The target is a peptidase inhibitor of family I78 from Erythrobacteraceae, possibly a single domain of the full protein. The binder is a nanobody of 124 residues.

Target sequence: MRIPILTSLALPLAACAGNAEPAETPADRMRQLTGGMCDADAVQNYLGRQANDEIGEEIVEKSGATILRWGPPYSNWTMDYRSNRVNVRYDAAMTITEITCG

Starting binder: QVQLVESGGGLVQAGGSLRLSCAASGRTDDINAMGWFRQAPGKEREFVAAIGWLTGSTYYADSVKGRFTISRDNAKNTVYLQMNSLKPEDTAVYYCAASLARASIRSPEEVDYWGQGTQVTVSS

Computed backbone of the complex, before any changes:
């Protein structure tokens, strides 16, 4: 039947109203797109900033990484590679000097 | 690959104090924060406190601010929760939590490793 019942199919509008998706941050969208893979190019603007817990959190969010590894001065990391890890080196003055993925 | 072991739970009278400890072992190199969550019967697991690895930033749920203090011994990979002025509403299983990325662990989804939990019971 063609007519008016078809237009009452606007009823699905009401059914869908209860399925509003939660607000999505830019970082959440990046994780969905990359599967948690690190993008170090997105966070090079943090070079020269002071290393602290809050800046580390920003770097994780913007790089899409799910692991953060700090590199203190004169330390060496393991040679393993992890595509979801962002590595952040800092010097003795706590200044960020290098940001890489791996 | 990270194991968290809590201790220090028990029964205490309202107004009393208790100190929880959580030791991390295994592959602890990548830990960026440790903290505590709690779960009362019939409720969702809720954030209590967290401490960041690099500079020791602390974060507290509003319900415990001023009464609970989180601290850390970096050499032992151990986090402590000093709980003062305890109330019956603080009764819960307390879970140690660790994150490999986030210092401000606020929700269970940000936790990478959990402990087994320790019961805290505050009697009237």
């Amino acid at each position: 039947m063609r007519i008016p019942i078809l237009t009452s199919l606007a009823l699905p509008l009401a059914a869908c109203a209860g399925n509003a998706e939660p607000a999505e941050t830019p970082a959440d969208r990046m994780r969905q797109l990359t599967g948690g893979m690190c993008d170090a190019d997105a966070v090079q603007n943090y070079l020269g900033r002071q290393a602290n817990d809050e800046i580390g959190e920003e770097i994780v969010e913007k790089s899409g990484a799910t692991i953060l590894r700090w590199g203190p001065p004169y330390s060496n990391w393991t040679m393993d590679y992890r595509s979801n890890r962002v590595n952040v080196r800092y010097d003795a003055a706590m200044t960020i000097t290098e940001i890489t993925c791996g | 690959q990270v194991q968290l072991v809590e201790s220090g739970g028990g029964l205490v009278q309202a107004g009393g104090s208790l100190r929880l400890s959580c030791a991390a072992s295994g592959r602890t190199d990548d830990i960026n924060a440790m903290g505590w969550f709690r779960q009362a019967p019939g409720k969702e697991r809720e954030f209590v406190a967290a401490i960041g690895w690099l500079t020791g930033s602390t974060y507290y749920a509003d319900s415990v601010k001023g009464r609970f203090t989180i601290s850390r011994d970096n050499a032992k990979n151990t986090v402590y929760l000093q709980m003062n002025s305890l109330k019956p509403e603080d009764t819960a299983v307390y879970y140690c939590a660790a994150s490999l990325a986030r210092a401000s662990i606020r929700s269970p989804e940000e936790v990478d490793y959990w402990g087994q939990g320790t019961q805290v019971t505050v009697s009237s």

Numbering runs sequentially along each chain, not by an antibody scheme. The site on the target spans an acidic helix (D53, E54, E57), a strand running from I67 to W70, a largely hydrophobic patch formed by A51, N52, W70, Y90 and M94, and a flank bearing R69, R82 and R85. At the start, the binder's CDR2 lies against the patch and helix, CDR3 meets the helix and strand, and CDR1 reaches the strand and flank.

All structures and effects here are computed from models of the interface, not measured. Each mutant is compared with the parent, the best design up to that point.

Applied to the starting binder, S57V in CDR2 is predicted to be detrimental to binding. The serine rests against target D53, hydrogen-bonds to it through the backbone and also bonds to target E54. Valine holds none of these contacts, and binder S104 loses its bond to target E57. A nonpolar side chain that branches next to the backbone may sit poorly against this acidic helix.

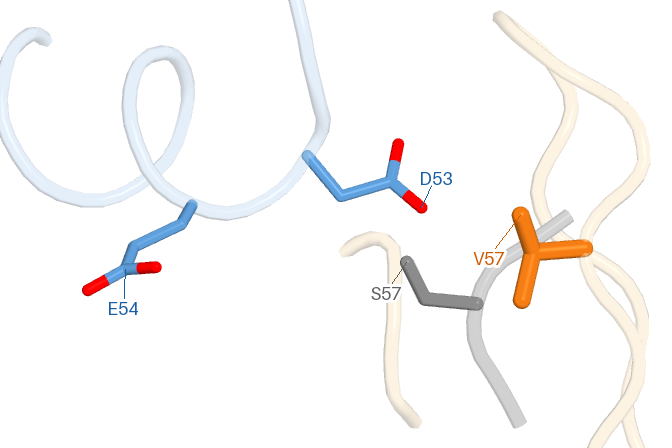
S57V beside target D53 and E54, with the old side chain gray, the new one orange and target residues blue. The close-ups each come from a single predicted structure, whose polar contacts are dashed; a bond that most other predictions lack is treated as absent in the text.

Assuming the binder acquires L54F, Y59R and S104I, the modelled complex is less stable. F54 covers the same target patch as leucine but lacks its backbone hydrogen bond to target D53. Position 59 hardly engages the target in either form, and I104 cannot replace the serine's bond to target E57. The binder also shifts on the site, and the loss cannot be assigned to any one replacement.

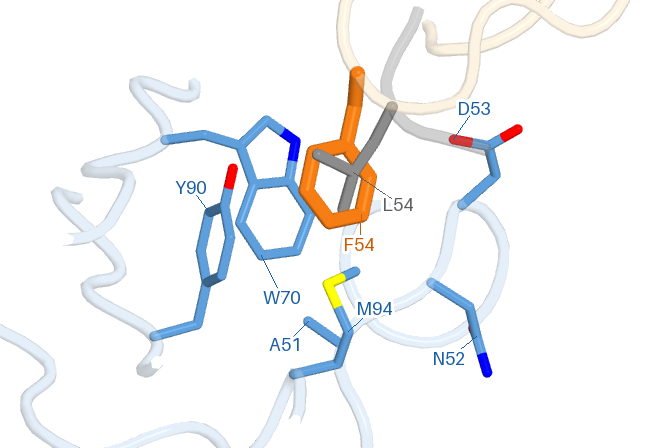
L54F with target A51, N52, D53, W70, Y90 and M94.

Once R27L, G56Y and S57I are made, the binder is expected to grip the target more loosely than the parent does. L27 removes a positive charge from beside target R82, which in principle relieves repulsion. However, Y56 and I57 both lose their backbone bonds to target D53, and the bond from position 57 to target E54 goes too. Isoleucine branches as valine does, so the same difficulty may be recurring.

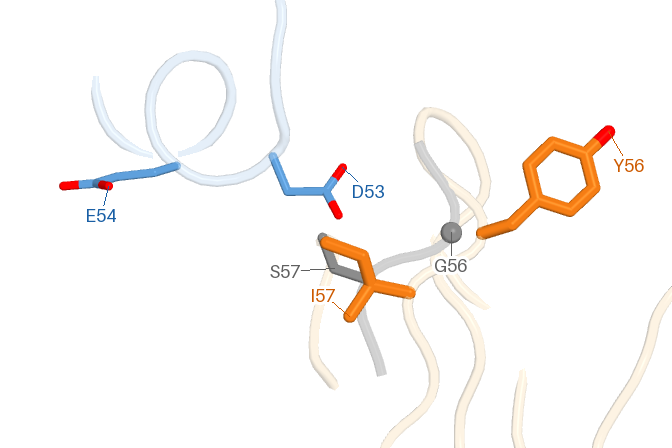
S57I and G56Y beside target D53 and E54.

Together, L54F, T55G and R102L are predicted to be beneficial for binding. This time F54 keeps the backbone bond to target D53 and adds that residue to the surface it covers. G55 gives up the threonine's hydrogen bonds to D53, and L102 gives up the arginine's salt bridge with target E61. In CDR1, binder N32 loses its bonds to target L68 and W70, while D29 gains contact with target R69, W77 and T78. A fuller fit at the patch may outweigh the polar losses, though this mutant alone cannot show that. It becomes the parent.

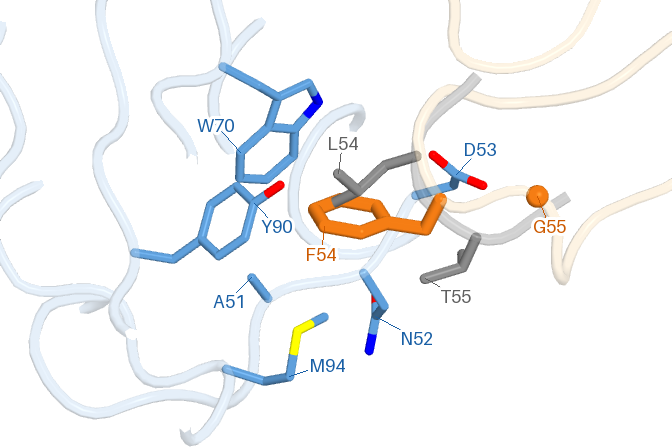
L54F and T55G with target A51, N52, D53, W70, Y90 and M94.

With L100Q in CDR3, the computed complex is more stable. Like leucine, glutamine lies against target I67 and pairs backbone to backbone with target L68, but its amide also hydrogen-bonds to target R82. Elsewhere, binder D29 gains a salt bridge with target R69 and a further bond to T78, and binder N32 regains its bond to the L68 backbone. Glutamine seems to suit the border between a hydrophobic strand and a charged flank. This replacement is carried forward too.

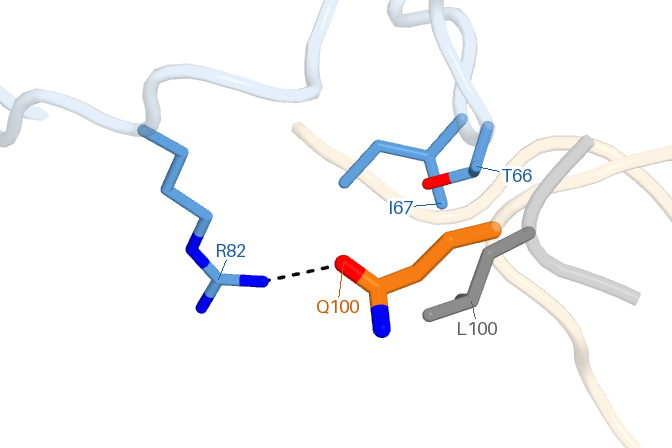
L100Q with target T66, I67 and R82.

Carrying G52S, G56A and L102W, the binder is predicted to grip much more loosely than the parent. Locally the contacts look favorable: S52 adds a hydrogen bond to target D53, A56 keeps its backbone bond there, and W102 bonds to target E57, where leucine lies against both D53 and E57. Yet binder S57 loses its hold on D53. Crowding along the helix is possible, but the contacts do not explain so large a drop.

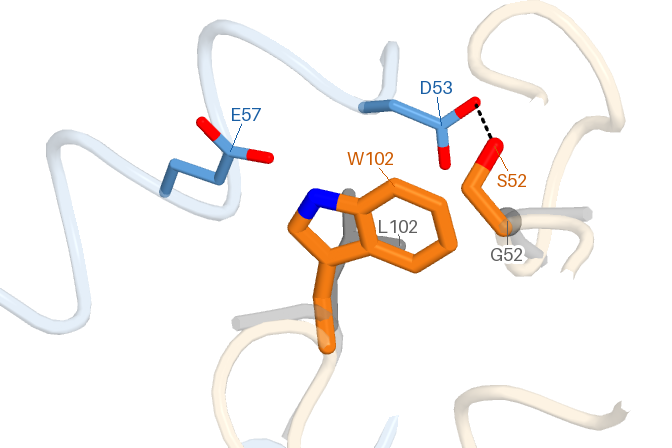
L102W and G52S beside target D53 and E57.

Applied to the parent, F54G, S57A and A101V are predicted to be strongly detrimental. Glycine at 54 keeps the backbone bond to target D53 but leaves the patch uncovered, and neither A57 nor V101 holds a lasting contact. The binder settles in a new position, with the backbone of its W53 and G55 bonding to target Y90. Losing the ring is a likely contributor, although the other replacements may share the cost.

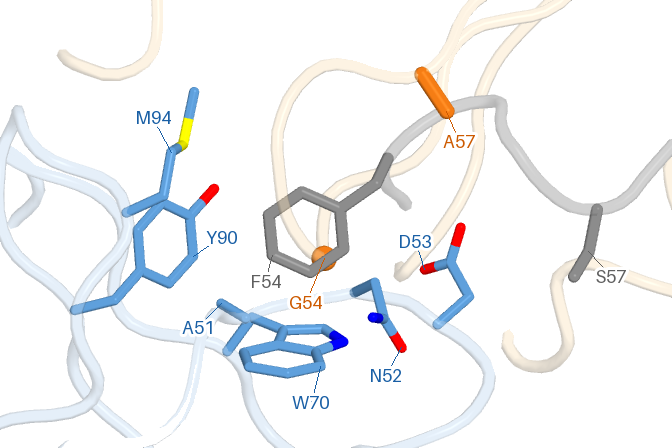
F54G and S57A with target A51, N52, D53, W70, Y90 and M94.

Assuming the binder acquires S57Y, the complex is expected to be about as stable as before. Tyrosine preserves the serine's backbone bond and contact with target D53 and also leans on target E54. Position 57 therefore has room for a large residue, which suggests that valine's trouble is shape or polarity rather than size. The parent keeps its serine.

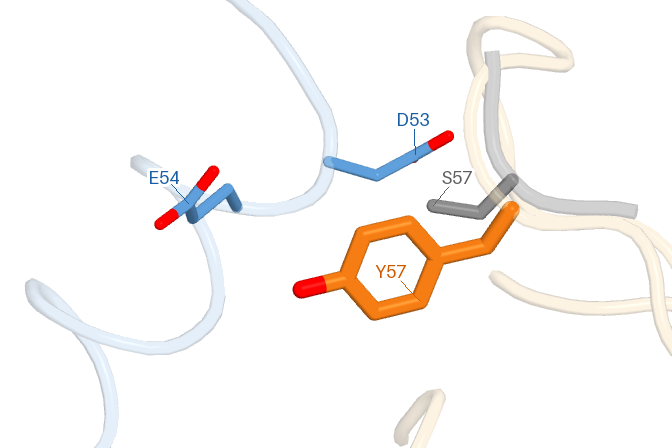
S57Y beside target D53 and E54.

Once R27L, D29Y and G56L are made, the modelled grip is looser than the parent's. In this parent, binder R27 forms a salt bridge with target D80, and D29 forms one with target R69 while hydrogen-bonding to T78. Y29 lies across target R69, P72, S75 and W77, but those polar links are all gone. L56 loses the backbone bond to target D53, as does binder G55. The added surface contact apparently does not repay these combined losses.

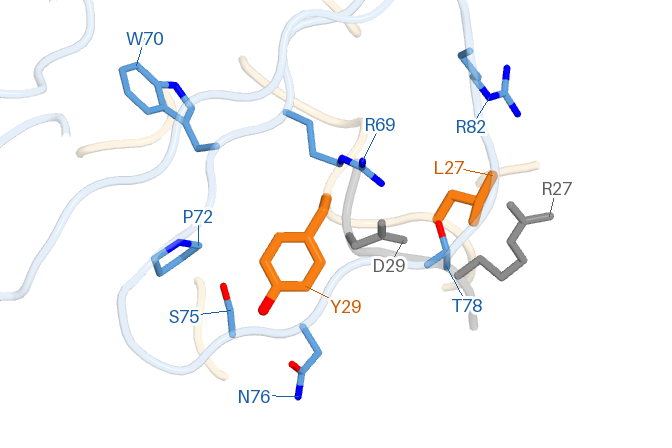
D29Y and R27L with target R69, W70, P72, S75, N76, T78 and R82.

The combination of N32T, F54L and Q100L is predicted to be highly detrimental to binding. T32 touches target L68 without the asparagine's bond to its backbone. L54 still reaches the patch but covers less than the ring does, and L100 cannot bond to target R82. Binder D29 also loses its salt bridge with target R69, mirroring what it gains when Q100 is introduced.

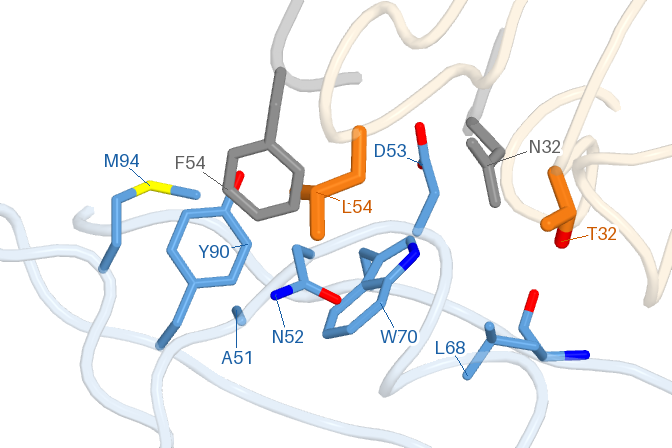
F54L and N32T with target A51, N52, D53, L68, W70, Y90 and M94.

If the binder acquires D30E in CDR1, the computed complex is far less stable. Aspartate forms a salt bridge with target R82, whereas glutamate only grazes it, and neighboring binder D29 loses its hydrogen bonds to target T78. The charge is unchanged, so the extra methylene probably misplaces the carboxylate and disturbs the loop.

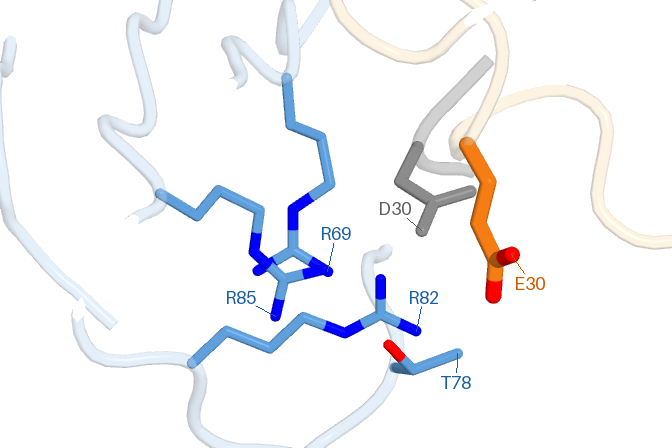
D30E with target R69, T78, R82 and R85.

With G56A alone, the binder is expected to grip about as tightly as the parent does. Binder positions 55, 56 and 57 all lose their backbone bonds to target D53, and the contacts do not show why this costs so little. The result does suggest that A56 is not the main problem when it accompanies G52S and L102W. The parent is unchanged.

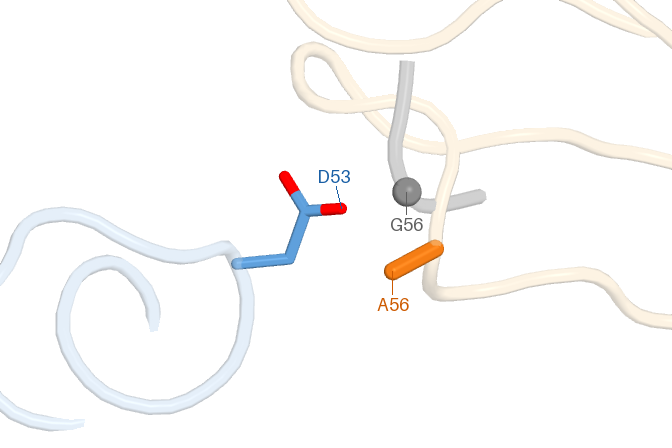
G56A beside target D53.

Applied alone, F54L is predicted to be strongly detrimental. Phenylalanine spans target A51, N52, D53, W70, Y90 and M94, but with leucine the model finds no reliable placement for the binder, so the new contacts are uncertain. Although leucine occupies this patch in other backgrounds, the present parent appears to depend on the broader aromatic ring.

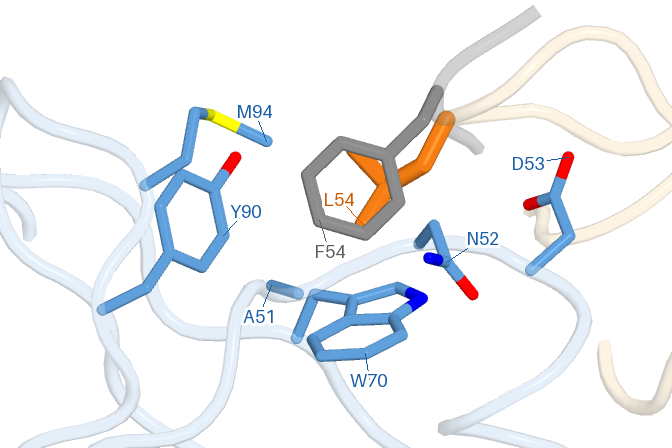
F54L with target A51, N52, D53, W70, Y90 and M94.

Assuming the binder acquires G56S, the modelled complex is more stable. Serine retains the glycine's backbone bond to target D53 and adds hydrogen bonds to the D53 backbone and to the side chains of target D53 and E54. Since alanine is neutral here, the hydroxyl is the likely source of the gain: it is a compact donor facing two carboxylates. This mutant becomes the parent.

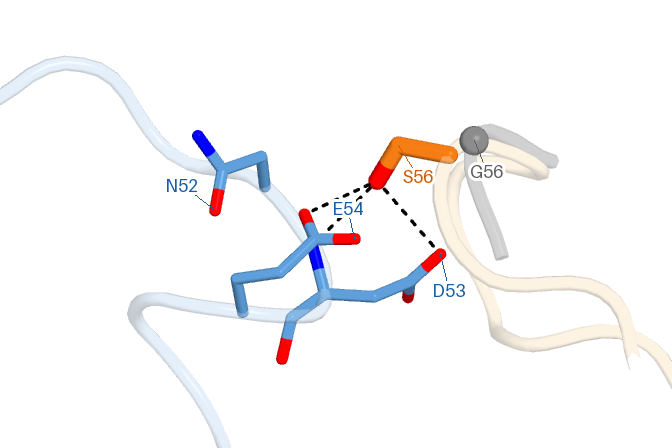
G56S with target N52, D53 and E54.

Once L102F is made, the predicted grip is much looser than the parent's. Leucine rests on target E57, while phenylalanine finds no lasting contact. In CDR1, binder R27 and D29 lose hydrogen bonds to target T78, and R27 ends up near the like charge of target R82. A rigid ring may fit poorly beside the helix, which would also agree with the W102 mutant.

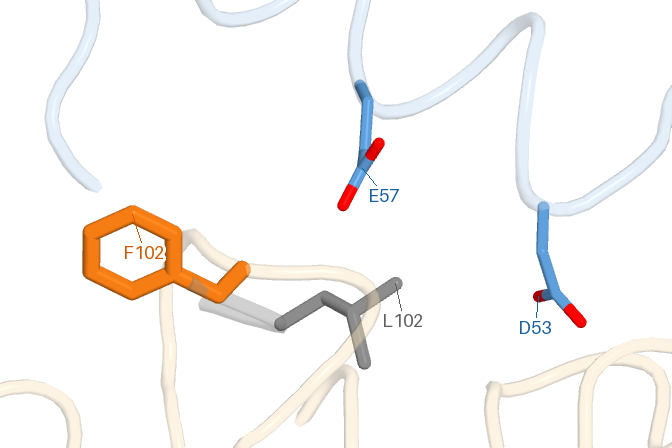
L102F beside target D53 and E57.

A101Y in CDR3 is likewise predicted to be very detrimental to binding. Alanine tucks against target I67, but tyrosine merely brushes target R31 and T66. Binder Q100 loses its bond to target R82, and binder N32 loses its bond to the backbone of target L68. The bulky side chain probably disturbs how the binder sits along the strand.

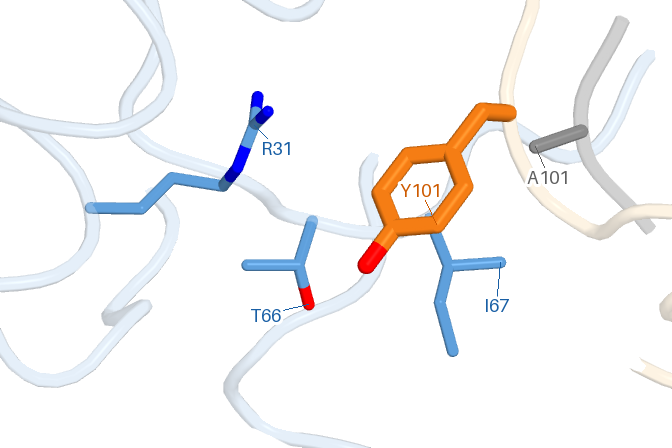
A101Y with target R31, T66 and I67.

With L102K, the complex is expected to be less stable. Lysine might seem a natural partner for target E57, but it forms no salt bridge and makes less contact than leucine does. Binder D29 loses its salt bridge with target R69, and binder R27 leaves target T78. A positive charge near an acidic helix is apparently not enough without a good fit.

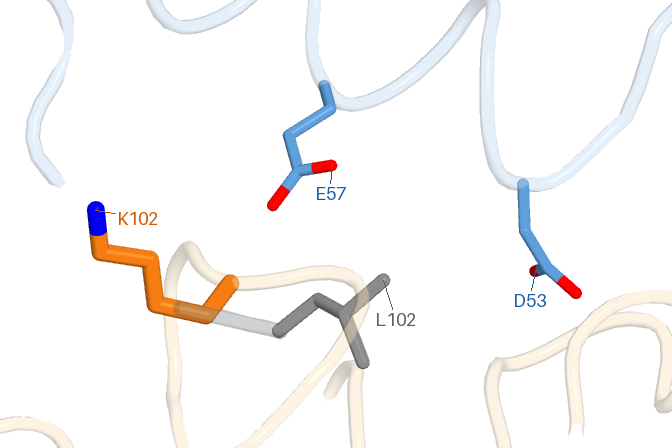
L102K beside target D53 and E57.

The best design overall is the G56S parent, which differs from the start by L54F, T55G, G56S, L100Q and R102L. It is predicted to bind far better than the starting binder, and its interface is modelled with confidence.

Final binder: QVQLVESGGGLVQAGGSLRLSCAASGRTDDINAMGWFRQAPGKEREFVAAIGWFGSSTYYADSVKGRFTISRDNAKNTVYLQMNSLKPEDTAVYYCAASQALASIRSPEEVDYWGQGTQVTVSS

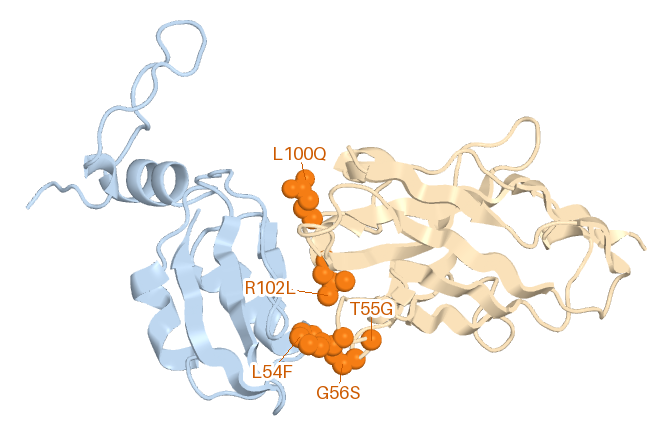
The final complex, with the target pale blue, the binder pale orange and the side chains that differ from the start as orange spheres.

The predictions favor a CDR2 that covers the target's hydrophobic patch with phenylalanine at 54, beside binder W53 against target W70 and P72. The backbone from 53 to 57 gathers around target D53, with serine at 56 adding hydrogen bonds to the acidic helix and either serine or tyrosine acceptable at 57. In CDR3 they favor glutamine at 100 to join the target strand and reach R82, a small residue at 101, and leucine at 102 against target E57. In CDR1 they favor short acidic side chains facing the target's arginines, D29 with R69 and D30 with R82 or, in the final model, R85. They disfavor a smaller side chain at 54, valine at 57, glutamate at 30, large rings at 101 or 102, and lysine at 102.